Designing a nanobody against a FlgD Ig-like domain

The target is a FlgD Ig-like domain-containing protein, or possibly one domain of it, from an unclassified Elusimicrobiota bacterium. The site spans a face of beta strands and the neighbouring loops. All structures and outcomes here are predicted, and no binding has been measured.

Target: MAALAILCAGTLRAEGNPVQYLPGMAASGGLPREIITDLTNYPNPFDSRKPGMEGQTLISYMLAKDAKVSVEVYGLLGHRVRSWEFTAGANGGRQGSNLITWDGTNDAGRKVSKGGYLAQIVIETPETTVTAVRKIGVIH

Starting nanobody: QVQLQESGGGLVQPGGSLRLSCAASGTTIKGKPMGWYRQAPGKERELVASIFKNDVTVYAESVEGRFTISRDNVKNTLYLQMNSLKPEDTAMYYCRDMRDGSWGQGTQVTVSS

This is the structural model for those sequences.
């Protein structure tokens, strides 16, 4: 069971997947809330060769509950370039606001090439797994 | 050894439909990021549609609403349903395992009257 609405410019919409529901929210309190909302990143595109905050993009999202979160970034001509894992309850995997910084480097610490990238965000709880995808542009 | 074999291309009139298939061997496509790409003559290869874990799908704006990516995990086969085809959809179409970087050989789609 997975469904996500992707809300921002540059964000690609998830289609064909059912809306993800949180356990305990559906039957007594009205419509279930989506497990992940407000997924975006800023700036987008970003120039990874600039110093400081201008050389980074901030990936942000809201979680309805604590969850294990895996983030993987894929390039158009390549393969997975970067990944993160976050434990439930810490930044990246906590109920409420989460913020992840990407400076445009791969897992080896080297700058990725300019172009389009897709960030896969997988949210895991004991009851369900939900996936969202965000398009990120890297310029130089 | 990973092999991706595309099929289903051909010549079709504007407004027509085609269904592309990509049979995979040497890897399991379930749960993996998989994609369809296309390349028109003289242009760079571009992502058309991709499918991620839990079958979350992503489309290029130029094909959204007209193309549908899907997979059959039992047959280990990726599909691209292409409806309302336009001449600008003319290209070689490639299947790709986006995690491992493998490409298929491609199948030609030509949309012309």
């Amino acid at each position: 069971m997975a469904a996500l609405a992707i809300l921002c410019a540059g964000t690609l919409r998830a289609e064909g997947n059912p809306v993800q529901y949180l356990p305990g929210m559906a039957a007594s309190g009205g419509l279930p809330r989506e497990i992940i909302t407000d997924l975006t990143n800023y700036p987008n595109p970003f120039d990874s060769r600039k110093p400081g905050m201008e050389g980074q993009t901030l990936i942000s999202y809201m979680l309805a509950k604590d969850a294990k979160v895996s983030v993987e970034v894929y390039g158009l001509l390549g393969h997975r370039v970067r990944s993160w894992e976050f434990t439930a309850g810490a930044n990246g995997g906590r109920q409420g606001s989460n913020l992840i910084t990407w400076d445009g480097t791969n897992d080896a610490g080297r700058k990725v090439s300019k172009g389009g990238y897709l960030a896969q965000i997988v949210i895991e709880t004991p009851e369900t797994t939900v996936t969202a995808v965000r398009k990120i542009g890297v310029i130089h | 050894q990973v092999q991706l074999q595309e099929s289903g291309g051909g010549l079709v009139q504007p407004g027509g439909s085609l269904r592309l298939s990509c049979a995979a061997s040497g890897t399991t496509i379930k749960g993996k990021p998989m994609g369809w790409y296309r390349q028109a003559p003289g242009k760079e290869r571009e992502l058309v549609a991709s499918i991620f874990k839990n079958d979350v799908t992503v489309y290029a704006e130029s094909v959204e609403g007209r193309f549908t990516i899907s997979r059959d995990n039992v047959k280990n086969t990726l599909y691209l349903q292409m409806n309302s085809l336009k001449p600008e959809d003319t290209a070689m179409y490639y299947c790709r395992d986006m995690r491992d970087g493998s490409w298929g050989q491609g199948t030609q789609v030509t949309v012309s009257s």

Numbering runs sequentially along each chain, without an antibody scheme. Every swap is in the nanobody, and every round is compared with the reference, the best design so far.

1. What happens with glutamate in place of Pro33, a CDR1 residue resting on target Tyr74? The variant scores below the reference, with no reliable pose. Proline's rigid ring may help position the loop in this design.

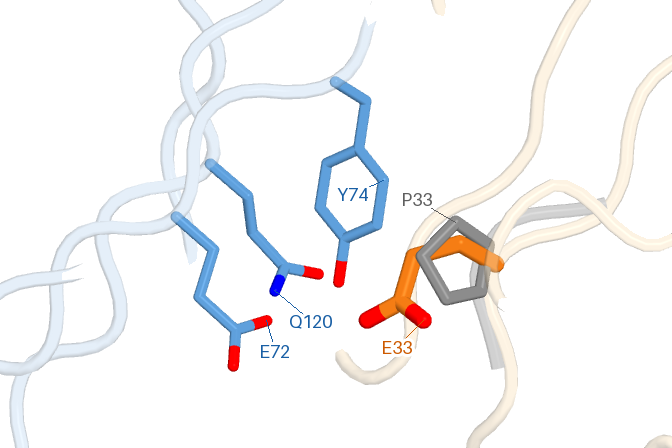
Glutamate in place of Pro33, overlaid on the earlier pose by target Glu72, Tyr74 and Gln120, with the old side chain gray, the new orange and target residues blue. These views use one predicted model apiece and draw its polar contacts as dashes; the text follows the consensus of the predictions, so the two can differ.

2. What about tyrosine in place of Ser50, glycine in place of Asn54, asparagine in place of Asp55 and asparagine in place of Arg96? In CDR2, Ser50 grazes target Leu118, Asn54 hydrogen-bonds to Thr131 and Asp55 brushes Glu15, while CDR3's Arg96 bonds to the target backbone at Leu77 and Gly78. The set scores below the reference. Its placement is uncertain, and no single swap can be blamed.

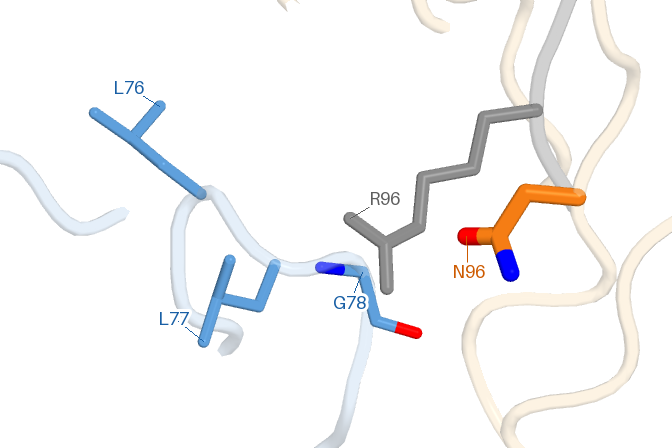
Asparagine in place of Arg96, with target Leu76, Leu77 and Gly78.

3. How do methionine in place of Ser50 and glutamine in place of Asn54 fare, at those contacts with target Leu118 and Thr131? The pair scores above the reference and replaces it. Met50 packs against target Leu76 and Leu118, and Gln54 lies along Thr129, Val130 and Thr131, hydrogen-bonding to both threonines, although the binder's Lys53 loses its backbone bond to Thr131. Greasy packing and longer polar reach may both contribute.

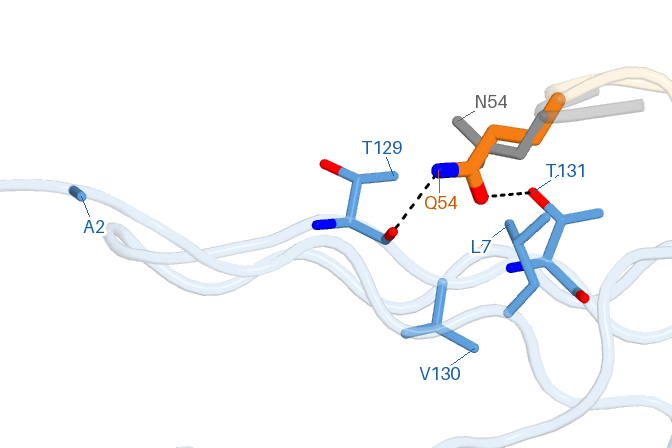
Glutamine in place of Asn54, with target Thr129, Val130 and Thr131.

4. On this new background, what comes of glutamate in place of Pro33, still against target Tyr74? It scores far below the reference and finds no dependable pose. The CDR2 swaps evidently do not make it tolerable.

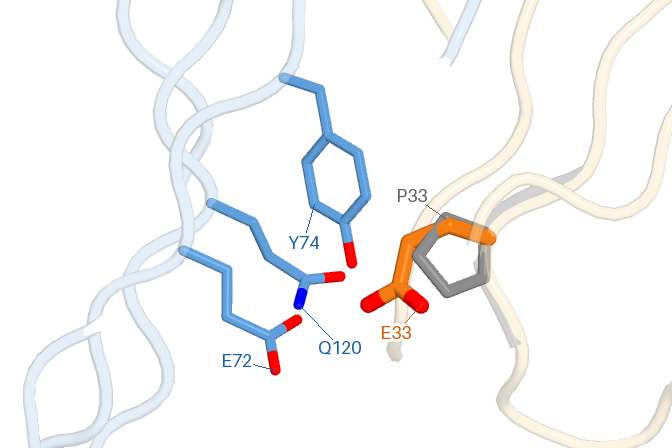
Glutamate in place of Pro33, overlaid on the earlier pose by target Glu72, Tyr74 and Gln120.

5. And glutamine in place of Lys53, a CDR2 residue that touches target Val122 and bonds through its backbone to Gln120? This scores above the reference and is carried forward. The pose shifts but both contacts persist, so they do not explain the gain.

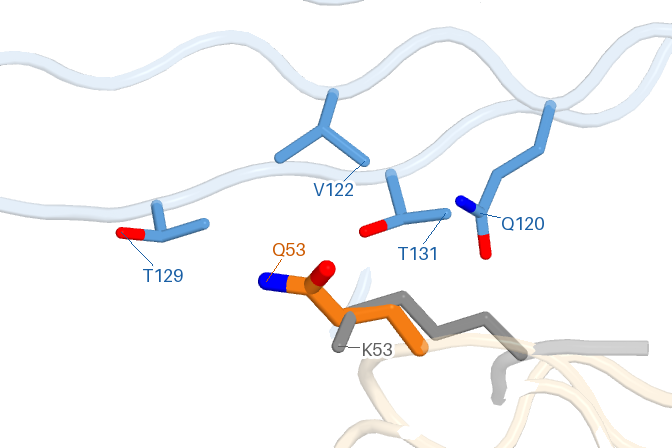
Glutamine in place of Lys53, with target Gln120 and Val122.

6. What does threonine in place of Gln53 do beside target Gln120 and Val122? The design scores below the reference. In a shifted pose, Thr53 keeps those contacts and adds hydrogen bonds to Gln120 and Thr131. The contacts leave the drop unexplained: extra hydrogen bonds need not mean a better design.

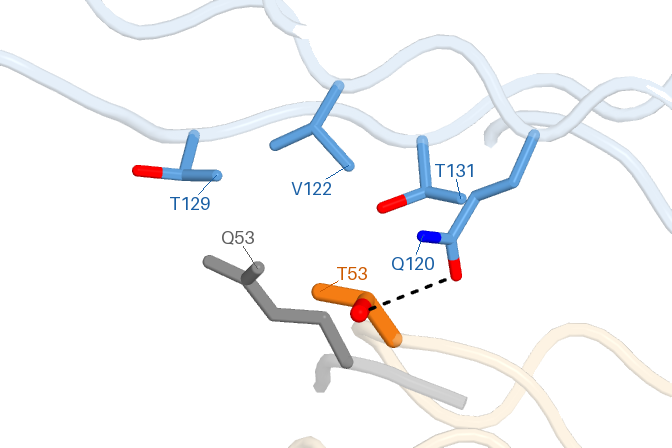
Threonine in place of Gln53, with target Gln120, Val122 and Thr131.

7. What follows from phenylalanine in place of Tyr59, a CDR2 residue now without a lasting target contact? It scores about level with the reference, which stays. The pose moves and Phe59 also makes no lasting contact, suggesting that the hydroxyl matters little here.

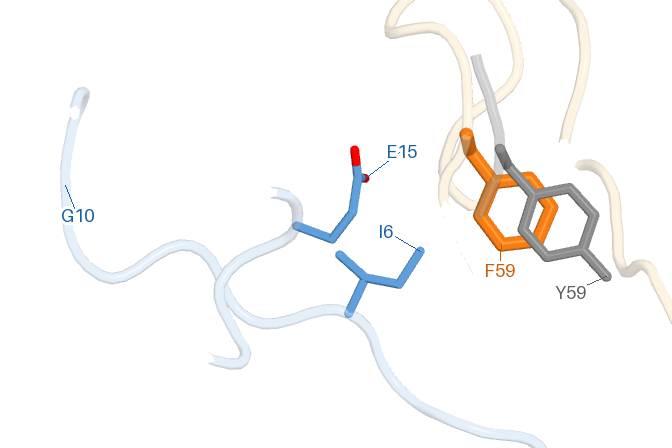
Phenylalanine in place of Tyr59, with target Ile6, Gly10 and Glu15.

8. What of arginine in place of Gln53 and leucine in place of Gln54? The first meets target Gln120 and Val122, and the second hydrogen-bonds along Thr129 to Thr131. Together they score far below the reference, with no trustworthy pose. Added charge or lost polarity could be responsible, but neither is tested alone.

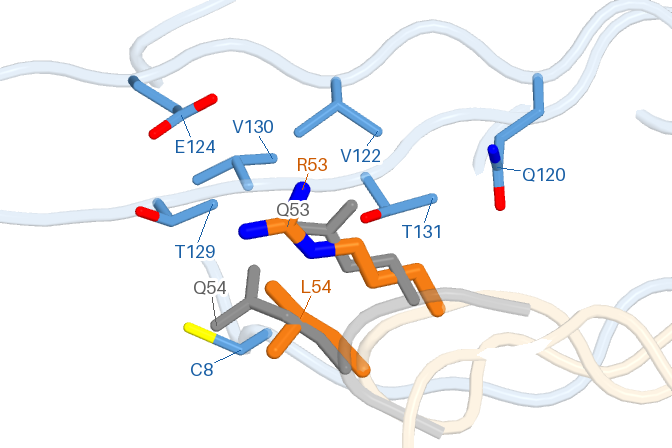
Arginine in place of Gln53 and leucine in place of Gln54, with target Gln120, Val122 and Thr129 to Thr131.

9. How does tyrosine in place of Pro33 fare against target Tyr74? It scores far below the reference, and the model cannot place it with confidence. A second aromatic ring apparently does not stand in for proline's shape.

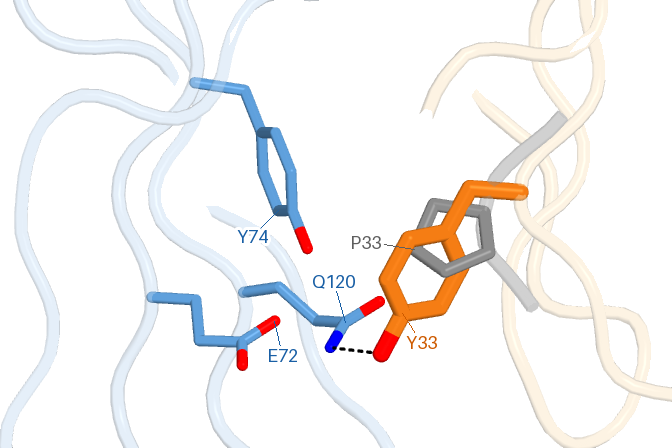
Tyrosine in place of Pro33, with target Glu72, Tyr74 and Gln120.

10. What about threonine in place of Val56, alanine in place of Thr57, proline in place of Met98 and histidine in place of Arg99? In CDR2, Val56 packs on target Thr131 and Val133, and Thr57 skims Gly10 and Thr11. In CDR3, Met98 rests on target Tyr74 and Gly78, while Arg99 forms a salt bridge with Glu72 and bonds to Tyr74, close to Arg80. The variant scores far below the reference. No clear pose emerges, perhaps because packing and charge pairing are disturbed together.

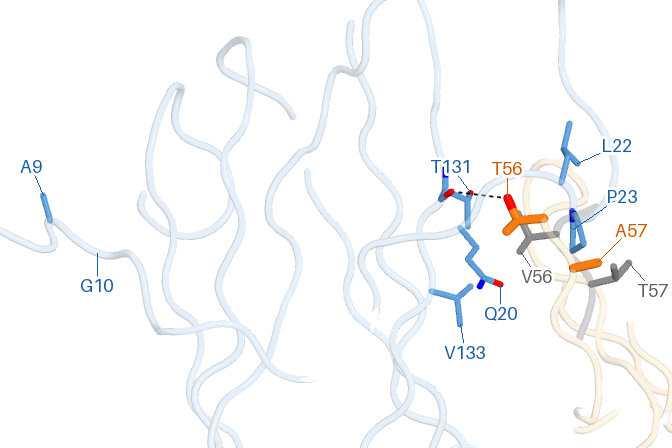
Threonine in place of Val56 and alanine in place of Thr57, with target Gly10, Thr131 and Val133.

11. Where does alanine in place of Pro33, the partner of target Tyr74, leave the design? It scores far below the reference. Ala33 still touches Tyr74, but the pose shifts. Despite new contacts with target Thr11, Leu12 and Gly78, the binder's Tyr37 loses its bond to the Leu77 backbone, and Gln54 loses contacts with Val130 and Thr131. Touching Tyr74 seems insufficient by itself.

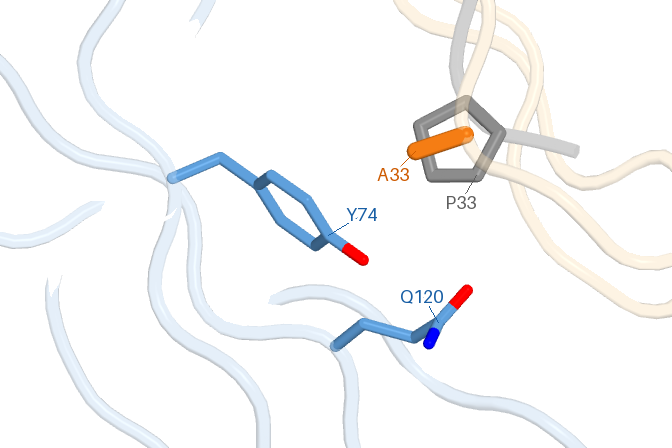
Alanine in place of Pro33, with target Tyr74 and Gln120.

12. What results from tryptophan in place of Phe52, valine in place of Thr57, threonine in place of Val58 and phenylalanine in place of Tyr59, all in CDR2? Phe52 nestles among target Tyr74, Leu118, Gln120 and Val133. Thr57 skims Gly10 and Thr11, Val58 grazes Leu118 and Val133, and Tyr59 has no regular partner. The combination scores far below the reference, its pose unresolved. Tryptophan may be too bulky, though its effect is not isolated.

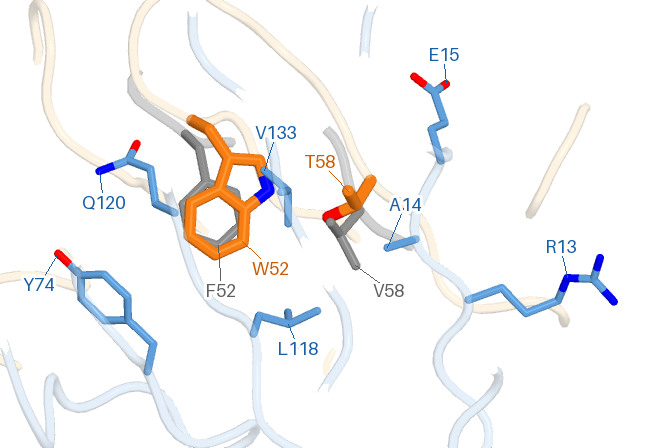
Tryptophan in place of Phe52 and threonine in place of Val58, with target Tyr74, Leu118, Gln120 and Val133.

13. And asparagine in place of Gln53, methionine in place of Val58, lysine in place of Arg96 and histidine in place of Arg99? The old residues meet, respectively, target Gln120 and Val122, Leu118 and Val133 lightly, the Leu77 backbone, and Glu72 and Tyr74. These swaps score far below the reference and give no convincing pose. Histidine is shorter than arginine and mostly neutral, so losing the Glu72 salt bridge is one possible cause.

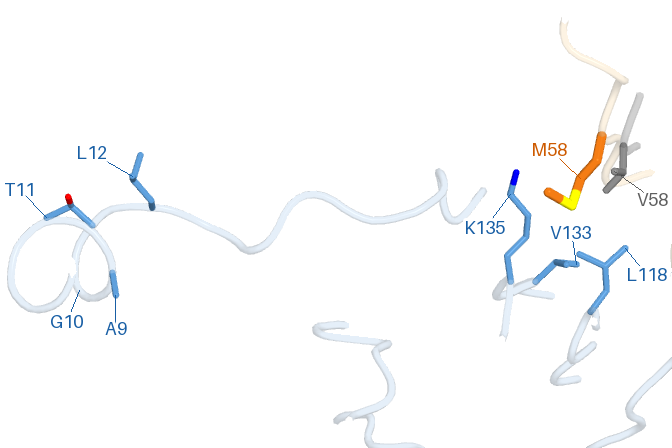
Methionine in place of Val58, with target Leu12, Leu118 and Val133.

14. What does alanine in place of Val56 do where the binder meets target Thr131 and Val133? It scores far below the reference, without a settled pose. Valine's branched, nonpolar side chain probably covers this patch as a lone methyl cannot.

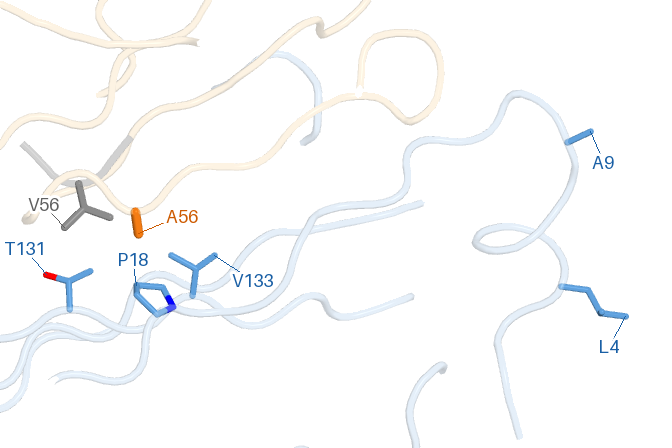
Alanine in place of Val56, with target Thr131 and Val133.

15. How about arginine in place of Thr57, which only brushes target Gly10 and Thr11? The result scores above the reference and takes over. The pose shifts and Arg57 has no consistent partner, so its contacts offer no explanation.

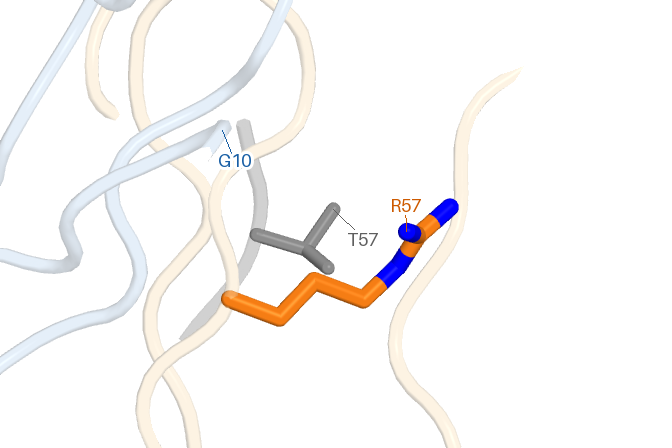
Arginine in place of Thr57, with target Gly10.

16. What comes of asparagine in place of Gly31, glutamate in place of Pro33, leucine in place of Arg57 and leucine in place of Arg96? Gly31, in CDR1, and Arg57 lack stable contacts, Pro33 rests on target Tyr74, and Arg96 bonds to the Leu77 backbone and touches Gly78. The set scores above the reference and succeeds it. Glu33 packs on target Tyr74 and Gln120 and hydrogen-bonds to Gln120, despite the like charge of nearby Glu72. Asn31 stays free, Leu57 grazes Glu15 and Leu96 lies on Gly78. The binder's Gln53 and Val58 gain packing on Gln120 and Leu118, while Gln54 loses its hydrogen bonds. Since glutamate alone scored below earlier references, its effect appears to depend on the surrounding sequence, and no one swap earns the credit.

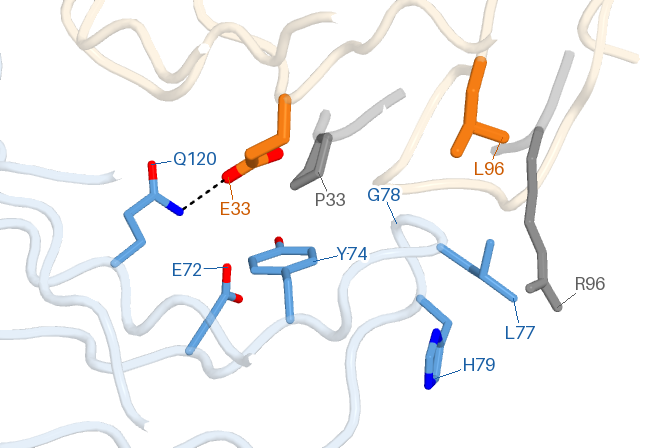
Glutamate in place of Pro33 and leucine in place of Arg96, with target Glu72, Tyr74, Gly78 and Gln120.

17. What about alanine in place of Glu33, lysine in place of Gln53, valine in place of Gln54 and valine in place of Leu57? Glu33 engages target Tyr74 and Gln120, Gln53 meets Gln120, Val122 and Thr131, Gln54 lines Thr129 to Thr131, and Leu57 grazes Glu15. The variant scores far below the reference. The pose shifts and Lys53 gains a salt bridge with target Glu124, but Ala33 loses Gln120, Val54 loses Val130, Val57 has no steady partner and the binder's Val58 leaves Leu118. The lost packing plausibly outweighs the new charge pair.

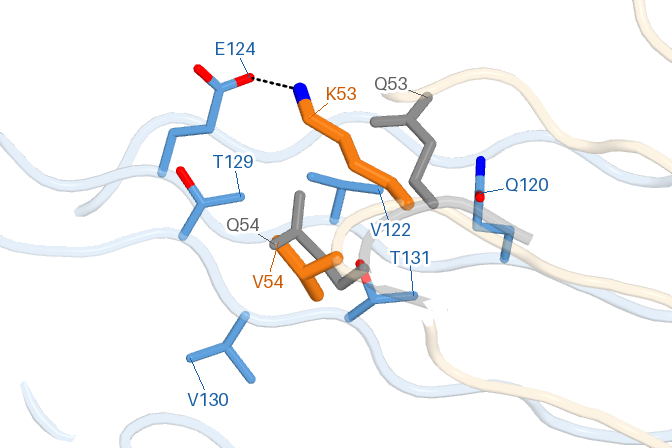
Lysine in place of Gln53 and valine in place of Gln54, with target Gln120, Val122, Glu124 and Val130.

The best design comes from round 16 and builds on rounds 3, 5 and 15, with leucine superseding arginine at position 57. It scores far above the start, and its interface is predicted with confidence.

Final nanobody: QVQLQESGGGLVQPGGSLRLSCAASGTTIKNKEMGWYRQAPGKERELVAMIFQQDVLVYAESVEGRFTISRDNVKNTLYLQMNSLKPEDTAMYYCLDMRDGSWGQGTQVTVSS

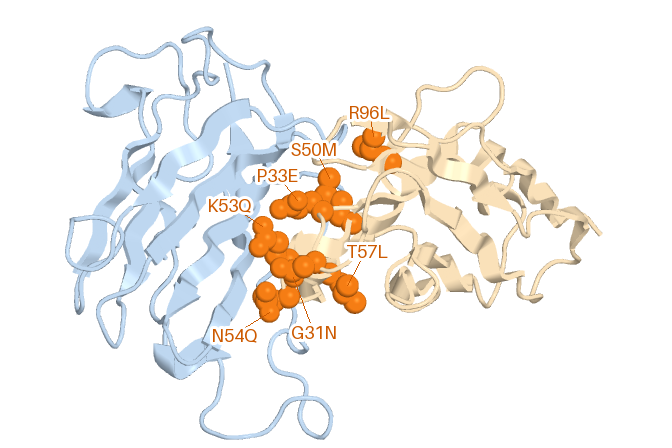
The final complex, target pale blue and binder pale orange, with side chains that differ from the start as orange spheres.

The predictions favor a nonpolar CDR2 core: Met50 against target Leu76 and Leu118, Phe52 among Tyr74, Leu118, Gln120 and Val133, and Val56 over Thr131 and Val133. Alongside it, they favor long, neutral glutamines at binder positions 53 and 54, following the strands at target Gln120, Val122 and Thr129 to Thr131.

At the edges, the binder's Arg99 supplies a positive charge for target Glu72, Met98 packs on Tyr74 and Gly78, and framework Tyr37 hydrogen-bonds to the backbone at Leu76 and Gly78. Binder Leu47, Val58, Tyr59, Glu61 and Glu64 meet the target loop from Thr11 to Ala14, with Glu64 pairing with Arg13, though not all these positions were varied.

The predictions argue against shrinking binder Val56, putting threonine at position 53, or replacing Pro33 on its own. Glutamate at 33 is favored only in the final combination, with Asn31, Leu57 and Leu96.